Engineer: The target is an antibiotic biosynthesis monooxygenase family protein from Streptosporangiales, possibly one domain of it.

Target sequence: MIAVTRFTVPAEEAESFTGQARSVLTALETMPGHDGGRLARAMDDQDLWLMITEWEGAGFYRRALSNFEVRMAILPLMTYMINEPGAYEPV

Starting nanobody, numbered sequentially: EVQLVESGGGLVQPGGSLRLSCAASGRTSGVIIMGWYRQAPGKGRELVAGIVLMGGVIGYADSVKGRFTISRDNAKNTLYLQMNSLRPEDTAVYYCAFIDLKGSPPSVVLTAYWGQGTLVTVSS

Predicted structure:
């Protein structure tokens, strides 16, 4: 299962955002069923960022989002988050 | 879906107090995070205070610790921010936000809901 979240981040906030996003990835990395995670910036839009994580299944990702340390790490990122479908199953 | 309406903003002198309210309507059973954010003129929107549900853990920005208190009333679906010892640098539009995690399998969707904001001006 693949989870994708995109963010709009002003250039002057990119360094702070990167640290906050890395904290989320670090928290998720400790959760059962975690199979990988990456943070990337769009090559053609410097304000657009992507976080991608991989999971053994949607249930593992849902349980990870129930963890309070994961939720605390998400708090500062909410202001950048784009509301869109973010859960994918591999084909 | 969740609809959020902030109230309680206004003009106040330095050292004063205000209490912000965020009334939530619609389905809130899937909400996992509630928070207050603010946007000062010419700046980005930043976290002020947040509550993580399923543990009640509260986080504050360093700049407001000891002066601001976040709280909620579950029965009224209302989030509060008590702001004491206000300073000119607290001048901003204050937004409440809820993160909803859709709880019905197989759905795993995070959605952020935002209010329209309430202006707080701290001026001597």
């Amino acid at each position: 299962m693949i989870a994708v979240t995109r963010f709009t981040v002003p250039a002057e906030e990119a360094e702070s955002f990167t640290g906050q996003a890395r904290s989320v990835l670090t928290a998720l990395e400790t959760m059962p069923g975690h199979d990988g995670g990456r943070l990337a910036r769009a090559m053609d839009d410097q304000d657009l960022w992507l976080m991608i994580t991989e999971w053994e299944g949607a249930g593992f990702y849902r349980r990870a989002l129930s963890n309070f340390e994961v939720r605390m790490a998400i708090l500062p990122l909410m202001t950048y988050m784009i509301n869109e479908p973010g859960a994918y199953e591999p084909v | 879906e969740v609809q959020l309406v902030e109230s309680g903003g206004g003009l106040v002198q330095p050292g004063g107090s205000l209490r912000l309210s965020c009334a939530a309507s619609g389905r809130t059973s899937g909400v996992i995070i509630m928070g207050w954010y603010r946007q000062a003129p010419g700046k980005g929107r930043e976290l002020v205070a947040g509550i993580v549900l399923m543990g009640g853990v509260i986080g504050y920005a360093d700049s407001v610790k000891g002066r601001f208190t976040i709280s909620r009333d579950n029965a009224k679906n209302t989030l509060y921010l008590q702001m004491n010892s206000l300073r000119p640098e607290d001048t901003a539009v204050y937004y409440c936000a809820f993160i909803d995690l859709k709880g019905s399998p197989p759905s795993v969707v995070l959605t952020a809901y935002w209010g329209q904001g309430t202006l707080v001006t701290v001026s001597s």

Analyst: All structures and binding effects here are predicted by computer rather than measured in a laboratory.

Engineer: What happens with valine in place of the binder's Ala112, in CDR3?

Analyst: The modelled interface improves, and this becomes the working design. Alanine offers only a backbone hydrogen bond to the target's Asn83. Valine keeps that bond and reaches the target's Met81, which the binder's Ile99 now touches too. The extra methyl groups probably complete a small hydrophobic cluster around the methionine.

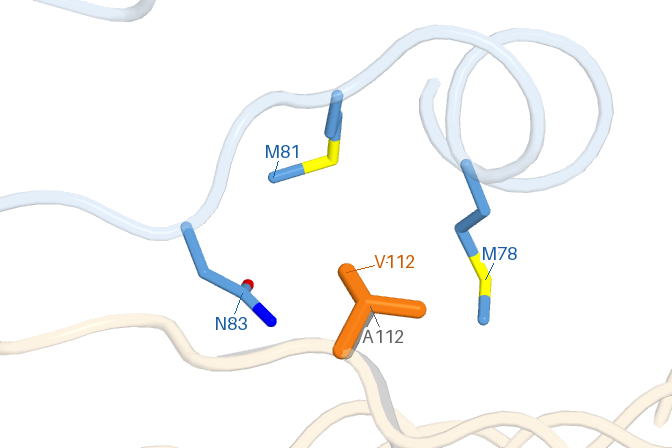
Valine in place of Ala112 near Met78, Met81 and Asn83, with the old side chain gray, the new one orange and target residues blue. Here and below, any dashes link polar atoms that lie close in one sampled model; the text follows the consensus of the predictions, so the two can differ.

Engineer: And isoleucine in place of that Val112?

Analyst: Predicted binding is weaker, so valine stays. Isoleucine retains valine's contacts and also rests against the target's Asn83, but the binder's Ile99 and Leu110 both lose touch with Met81. The additional carbon may crowd its neighbours off that methionine.

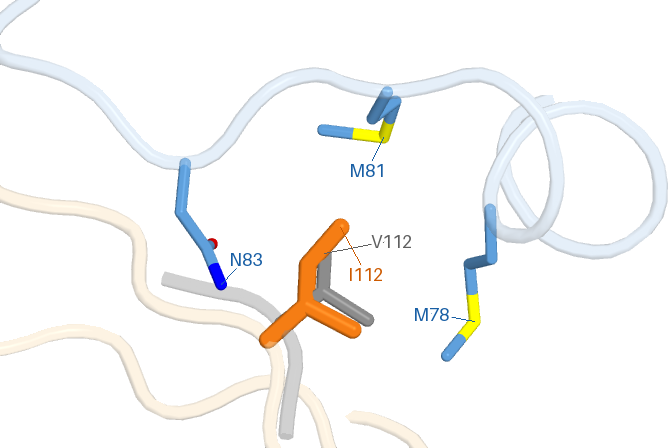
Isoleucine in place of Val112, with the target's Met78, Met81 and Asn83.

Engineer: What about valine in place of Gly103, also in CDR3?

Analyst: The prediction hardly moves, and glycine is kept. Its backbone hydrogen bond to the target's Arg62 gives way to side-chain packing on the same arginine. The binder's Leu101 and Lys102 also let go of Arg62, and Leu110 of Met81. The new packing may offset those losses, or they may matter little.

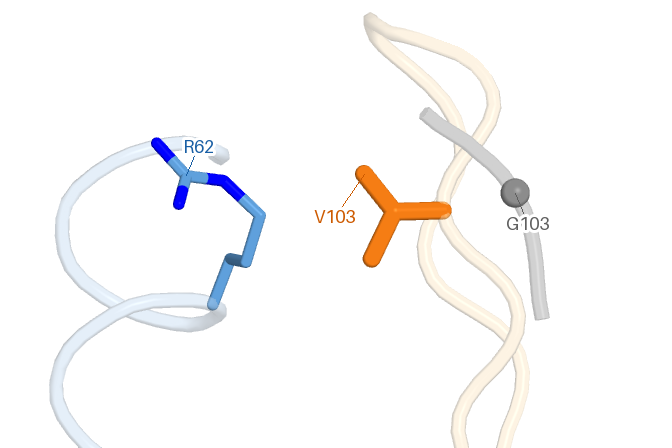
Valine in place of Gly103, beside the target's Arg62.

Engineer: Suppose CDR3 has phenylalanine in place of Leu110.

Analyst: That is expected to hurt, so leucine remains. Both side chains lie against the target's Leu65 and Met81, but with the ring present, the binder's Ile99 no longer reaches Met81. A rigid aromatic group seems to fit this hydrophobic patch less well than a branched aliphatic one.

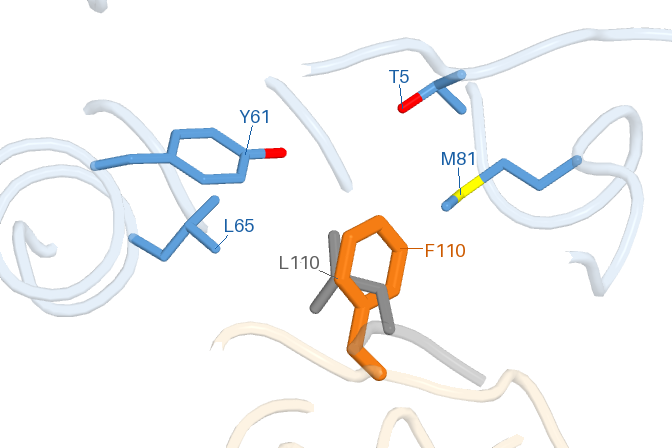
Phenylalanine in place of Leu110, among the target's Thr5, Tyr61, Leu65 and Met81.

Engineer: How does isoleucine in place of Gly50, in CDR2, fare?

Analyst: The modelled interface deteriorates sharply, and the change is dropped. Glycine only grazes the target's Leu75, whereas isoleucine presses against Met72 and Leu75. Despite some gains in CDR3, the binder's Ile33 loses the target's Ile74 and Met78, and its Tyr37 loses Met78. Having no side chain here probably lets the target's helix settle close to the nanobody.

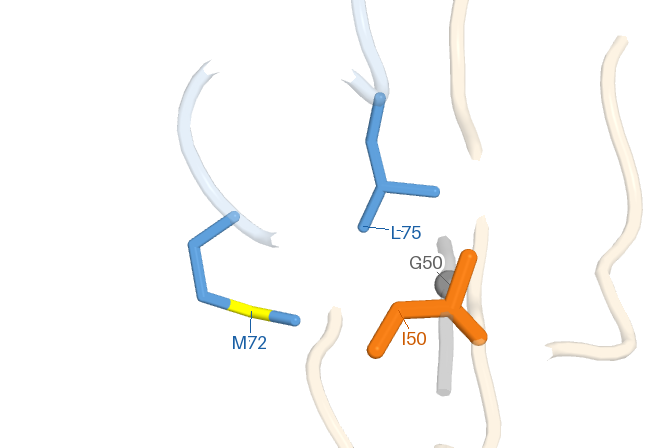
Isoleucine in place of Gly50, with the target's Met72 and Leu75.

Engineer: Next, arginine in place of both Val57 in CDR2 and Lys102 in CDR3?

Analyst: Predicted binding is stronger, and both arginines join the working design. The binder's Arg57 lies against the target's Met72, as valine does. Arg102 gives up lysine's backbone hydrogen bond to the target's Arg62, and Leu110 leaves Met81. These contacts don't explain the gain. The target's nearby Glu69 might favor a positive charge at binder position 57, but no salt bridge is evident, and neither change can be credited alone.

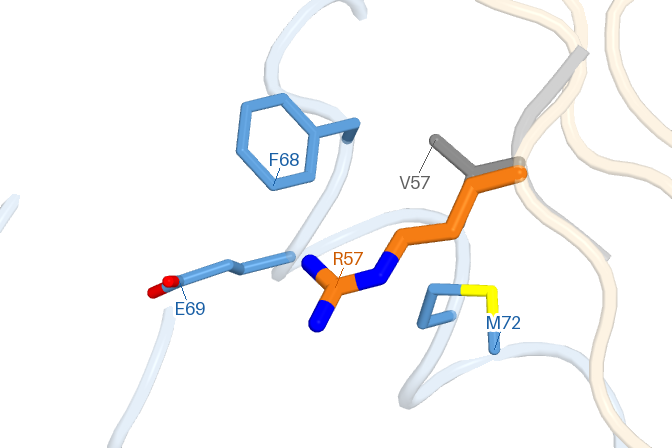
Arginine in place of Val57, near the target's Phe68, Glu69 and Met72.

Engineer: What of asparagine in place of both Arg102 and Leu110?

Analyst: The pair is expected to hurt badly and is discarded. Binder position 102 only brushes the target's Arg62 either way. Asn110 abandons the target's Leu65 for Met81 and a backbone-to-backbone hydrogen bond with Glu84. Elsewhere, the binder's Ile33, Arg57 and Ser107 lose their holds on Met78, Met72 and Arg62, respectively. Losing a hydrophobic anchor may shift the whole binder, though either change could contribute.

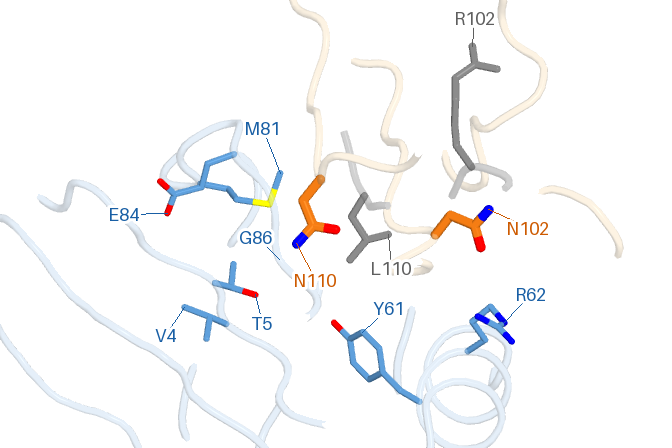
Asparagines in place of Arg102 and Leu110, with target residues including Tyr61, Arg62, Met81 and Glu84.

Engineer: Then tyrosine in place of Ile32 in CDR1, with glycine in place of Leu110?

Analyst: The modelled interface deteriorates, so neither is adopted. Tyrosine rests on the target's Arg71 just as isoleucine does, while glycine makes no lasting contact. The target's Leu65 loses both Leu110 and Leu101 as partners, and the binder's Ile33 slips off Met78. New packing by the binder's Val109 and Val112 apparently fails to compensate. Uncovering Leu65 is a plausible cause, but tyrosine may share the blame.

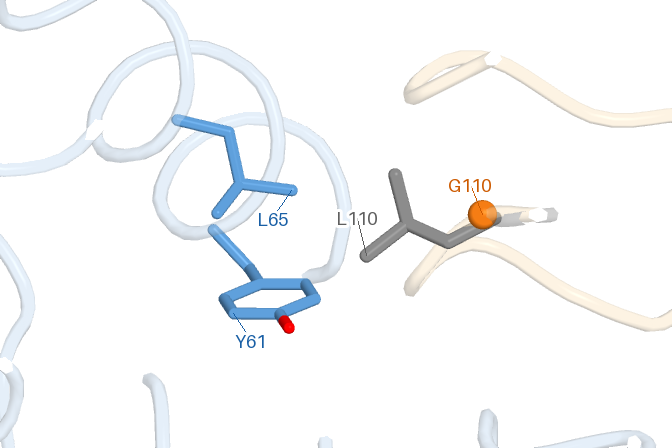
Glycine in place of Leu110, near the target's Tyr61 and Leu65.

Engineer: What does leucine in place of Ile99, in CDR3, do?

Analyst: It is expected to help, and the working design takes it on. Either isomer sits against the target's Met78 and Met81, and the only other difference is that the binder's Trp114 loses Met78. The contacts therefore give no clear reason. Leucine branches farther from the backbone, which may suit the space between the methionines.

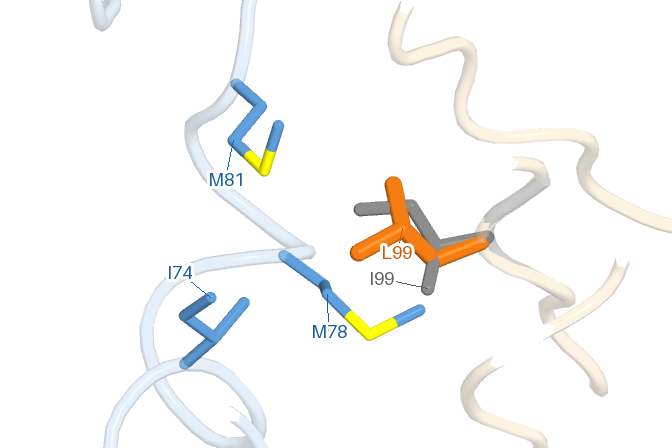
Leucine in place of Ile99, with the target's Ile74, Met78 and Met81.

Engineer: How about asparagine in place of Ile33 in CDR1, and histidine in place of Leu101 in CDR3?

Analyst: Predicted binding weakens, and both are set aside. The binder's Ile33 spans the target's Arg71, Ile74, Leu75 and Met78. Asparagine keeps the latter two and hydrogen-bonds to the backbone of Arg71, but loses Ile74. Histidine only skims the target's Arg62 and Leu65, where leucine nestles against them. Both changes put polar groups on largely hydrophobic surface, a likely cost that can't be divided between them.

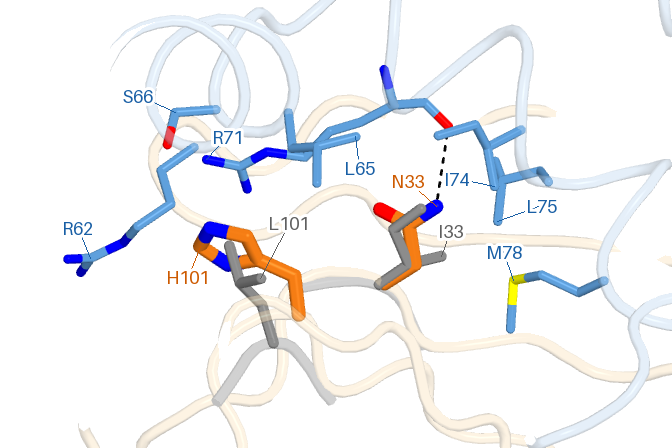
Asparagine in place of Ile33 and histidine in place of Leu101, with target residues including Arg62, Leu65, Arg71, Ile74, Leu75 and Met78.

Engineer: And leucine in place of Val108, in CDR3?

Analyst: The modelled interface is about as good as before, so valine stays. Both residues contact the target's Tyr61 and Arg62, although the binder's Leu101 drifts off Arg62. The site appears to accept a longer aliphatic side chain without rewarding it.

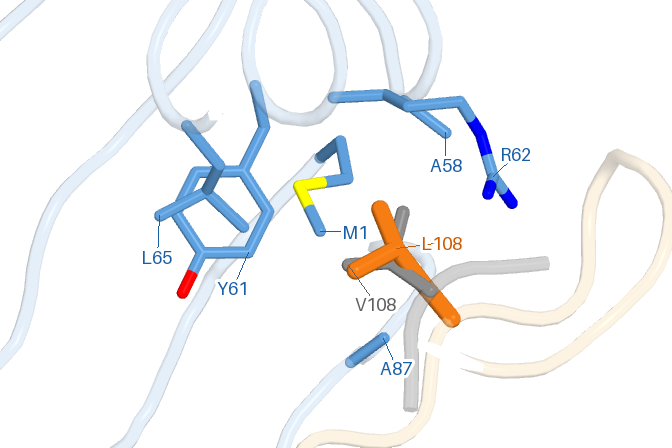
Leucine in place of Val108, with target residues including Ala58, Tyr61, Arg62 and Leu65.

Engineer: In the same loop, glycine in place of Pro106 with asparagine in place of Thr111?

Analyst: No real difference is predicted, and the working design stands. Proline and glycine alike sit at the fringe of the target's Ala58. Asparagine lies more firmly against the target's Asn83 than threonine does, while the binder's Leu101 and Gly103 release Arg62. These positions look peripheral, though opposing effects could cancel.

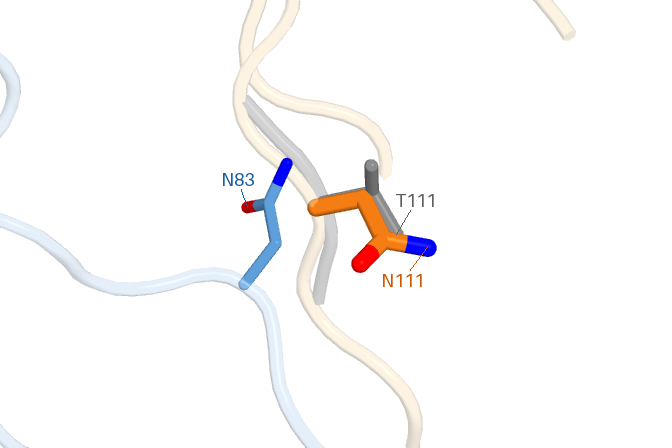
Asparagine in place of Thr111, beside the target's Asn83.

Engineer: What happens with aspartate in place of Val112?

Analyst: It is expected to hurt, so valine is retained. Aspartate keeps the backbone bond to the target's Asn83 and adds a side-chain hydrogen bond, and the binder's Arg45 bonds more extensively with the target's Thr79. But position 112 no longer covers Met81. Hydrogen bonds that water could also supply probably don't repay lost hydrophobic packing and a partly buried charge.

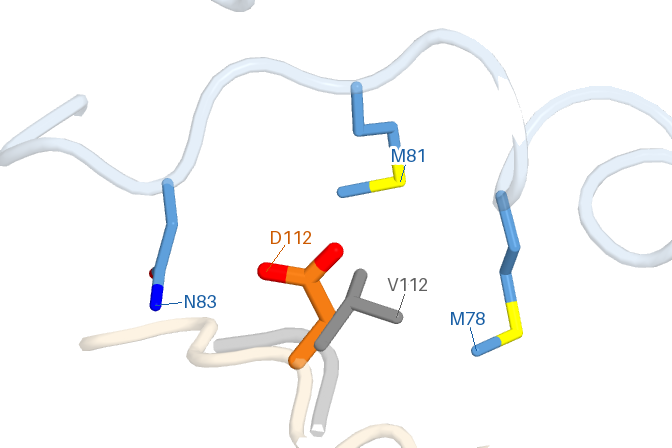
Aspartate in place of Val112, with the target's Met78, Met81 and Asn83.

Engineer: And glycine in place of Ser107, in CDR3?

Analyst: Predicted binding is essentially unchanged, and serine stays. The hydrogen bond to the target's Arg62 comes from the binder's backbone, so glycine makes it too. The hydroxyl seems to contribute little.

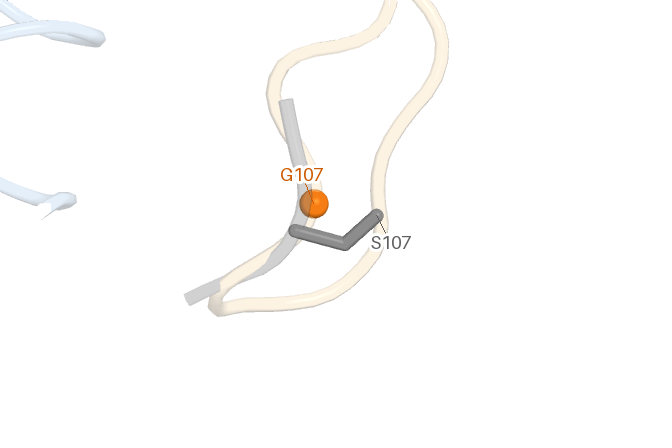
Glycine in place of Ser107, with no target residue close enough to be drawn.

Engineer: What about tryptophan in place of Ile32?

Analyst: The modelled interface deteriorates, and isoleucine is kept. Isoleucine touches only the target's Arg71, while tryptophan reaches Leu65 and Ile74 as well, so the contacts don't account for the result. The bulky ring may fit only with strain, which would also be consistent with the earlier pair containing tyrosine here.

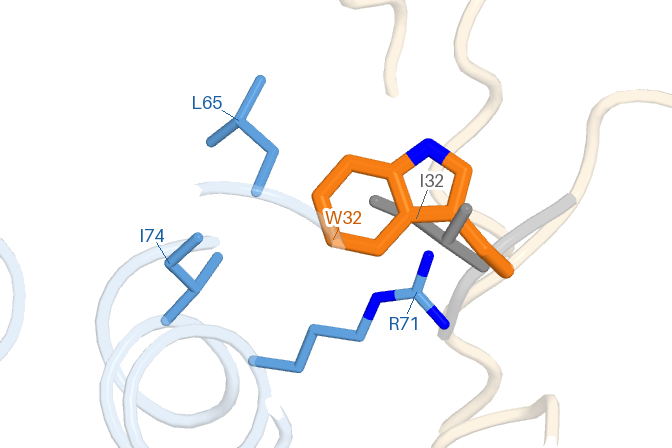
Tryptophan in place of Ile32, with the target's Leu65, Arg71 and Ile74.

Engineer: How does histidine in place of Leu110 do?

Analyst: Predicted binding is weaker, leaving leucine in place. Histidine holds on to the target's Leu65 and adds Tyr61, while the binder's Leu101 loses Arg62. As with phenylalanine, a flat ring may be the wrong shape, and this one is also polar.

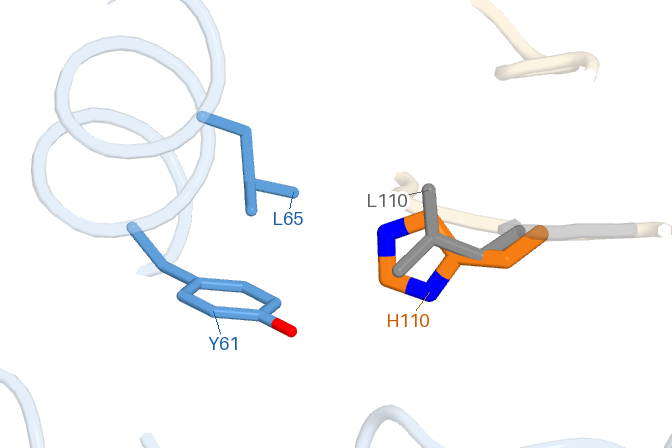
Histidine in place of Leu110, with the target's Tyr61 and Leu65.

Engineer: And tyrosine in place of Phe98, at the base of CDR3?

Analyst: That is expected to be neutral, and it isn't carried forward. Either ring makes only glancing contact with the target's Met78, so the added hydroxyl apparently finds no partner.

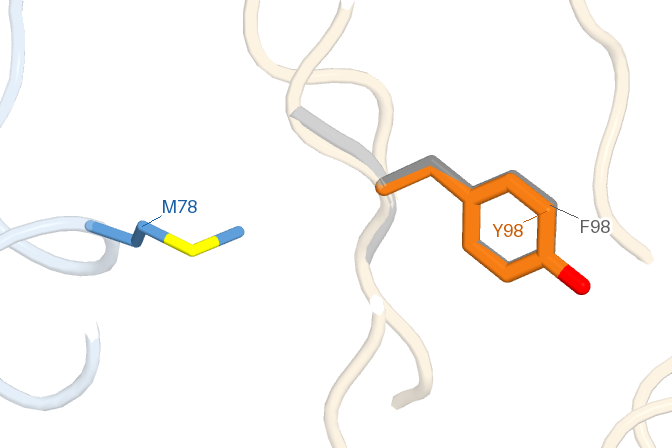
Tyrosine in place of Phe98, near the target's Met78.

Engineer: What about leucine in place of Gly103?

Analyst: The modelled interface neither improves nor deteriorates, so glycine remains. Like valine, leucine trades the backbone hydrogen bond to the target's Arg62 for packing against it, and here the binder's Leu101 and Ser107 lose that arginine too. The loop seems to have several equivalent ways of meeting Arg62.

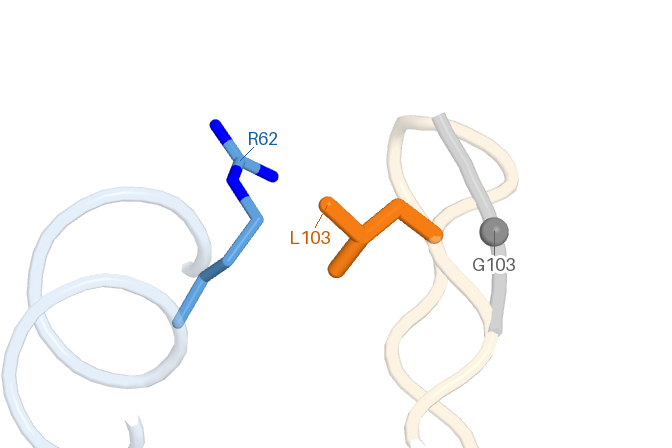
Leucine in place of Gly103, beside the target's Arg62.

Engineer: And asparagine in place of Gly50, with glutamate in place of Ser107?

Analyst: Together they are expected to hurt, and neither is kept. Glu107 loses the backbone bond to the target's Arg62 and forms no salt bridge with it. Asn50 pushes against the target's Leu75, while the binder's Ile33, Arg45 and Leu47 lose contacts with Ile74, Thr79 and Pro76, respectively. This resembles the apparent crowding by isoleucine at position 50, though glutamate may contribute.

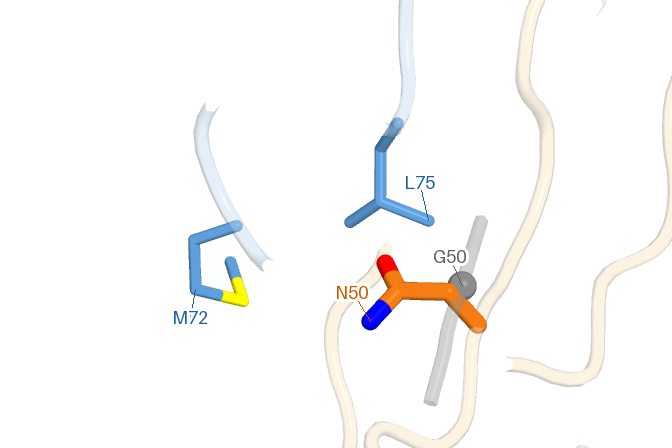
Asparagine in place of Gly50, with the target's Met72 and Leu75.

Engineer: Which design comes out best overall?

Analyst: The one combining Arg57, Leu99, Arg102 and Val112. Its predicted binding is much stronger than the starting nanobody's, and its interface is modelled with confidence.

Final sequence: EVQLVESGGGLVQPGGSLRLSCAASGRTSGVIIMGWYRQAPGKGRELVAGIVLMGGRIGYADSVKGRFTISRDNAKNTLYLQMNSLRPEDTAVYYCAFLDLRGSPPSVVLTVYWGQGTLVTVSS

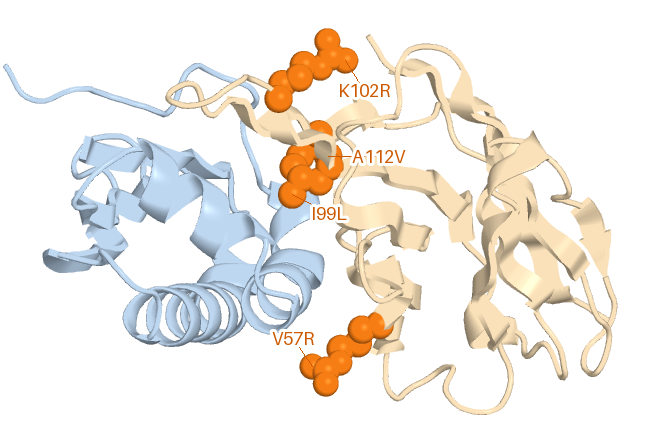
The whole final complex, with the target pale blue, the binder pale orange and side chains that differ from the start as orange spheres.

Engineer: So what does this target want from a binder?

Analyst: The predictions favor medium-sized aliphatic side chains over its hydrophobic surface. The binder's Ile33 covers the target's Ile74, Leu75 and Met78. Leu99 lies on Met78 and Met81, Val112 on Met81, and Leu101 and Leu110 on Leu65. Shape matters, with leucine preferred to isoleucine at 99, and valine to alanine, isoleucine or aspartate at 112.

Around this core, the binder's Val52 and Arg57 meet the target's Phe68 and Met72, and framework residues Tyr37, Arg45, Leu47 and Trp114 hold the stretch from Leu75 to Thr79. The binder's backbone bonds to Arg62, Arg71 and Asn83. The arginines at 57 and 102 are favored as a pair, while positions 98, 103 and 108 tolerate the substitutions tried.

The predictions argue against filling the space at the binder's Gly50, placing rings at 32 or 110, and trading hydrophobic packing for polar groups. A residue that touches more of the target often brings no predicted gain, especially when its neighbours lose their grip.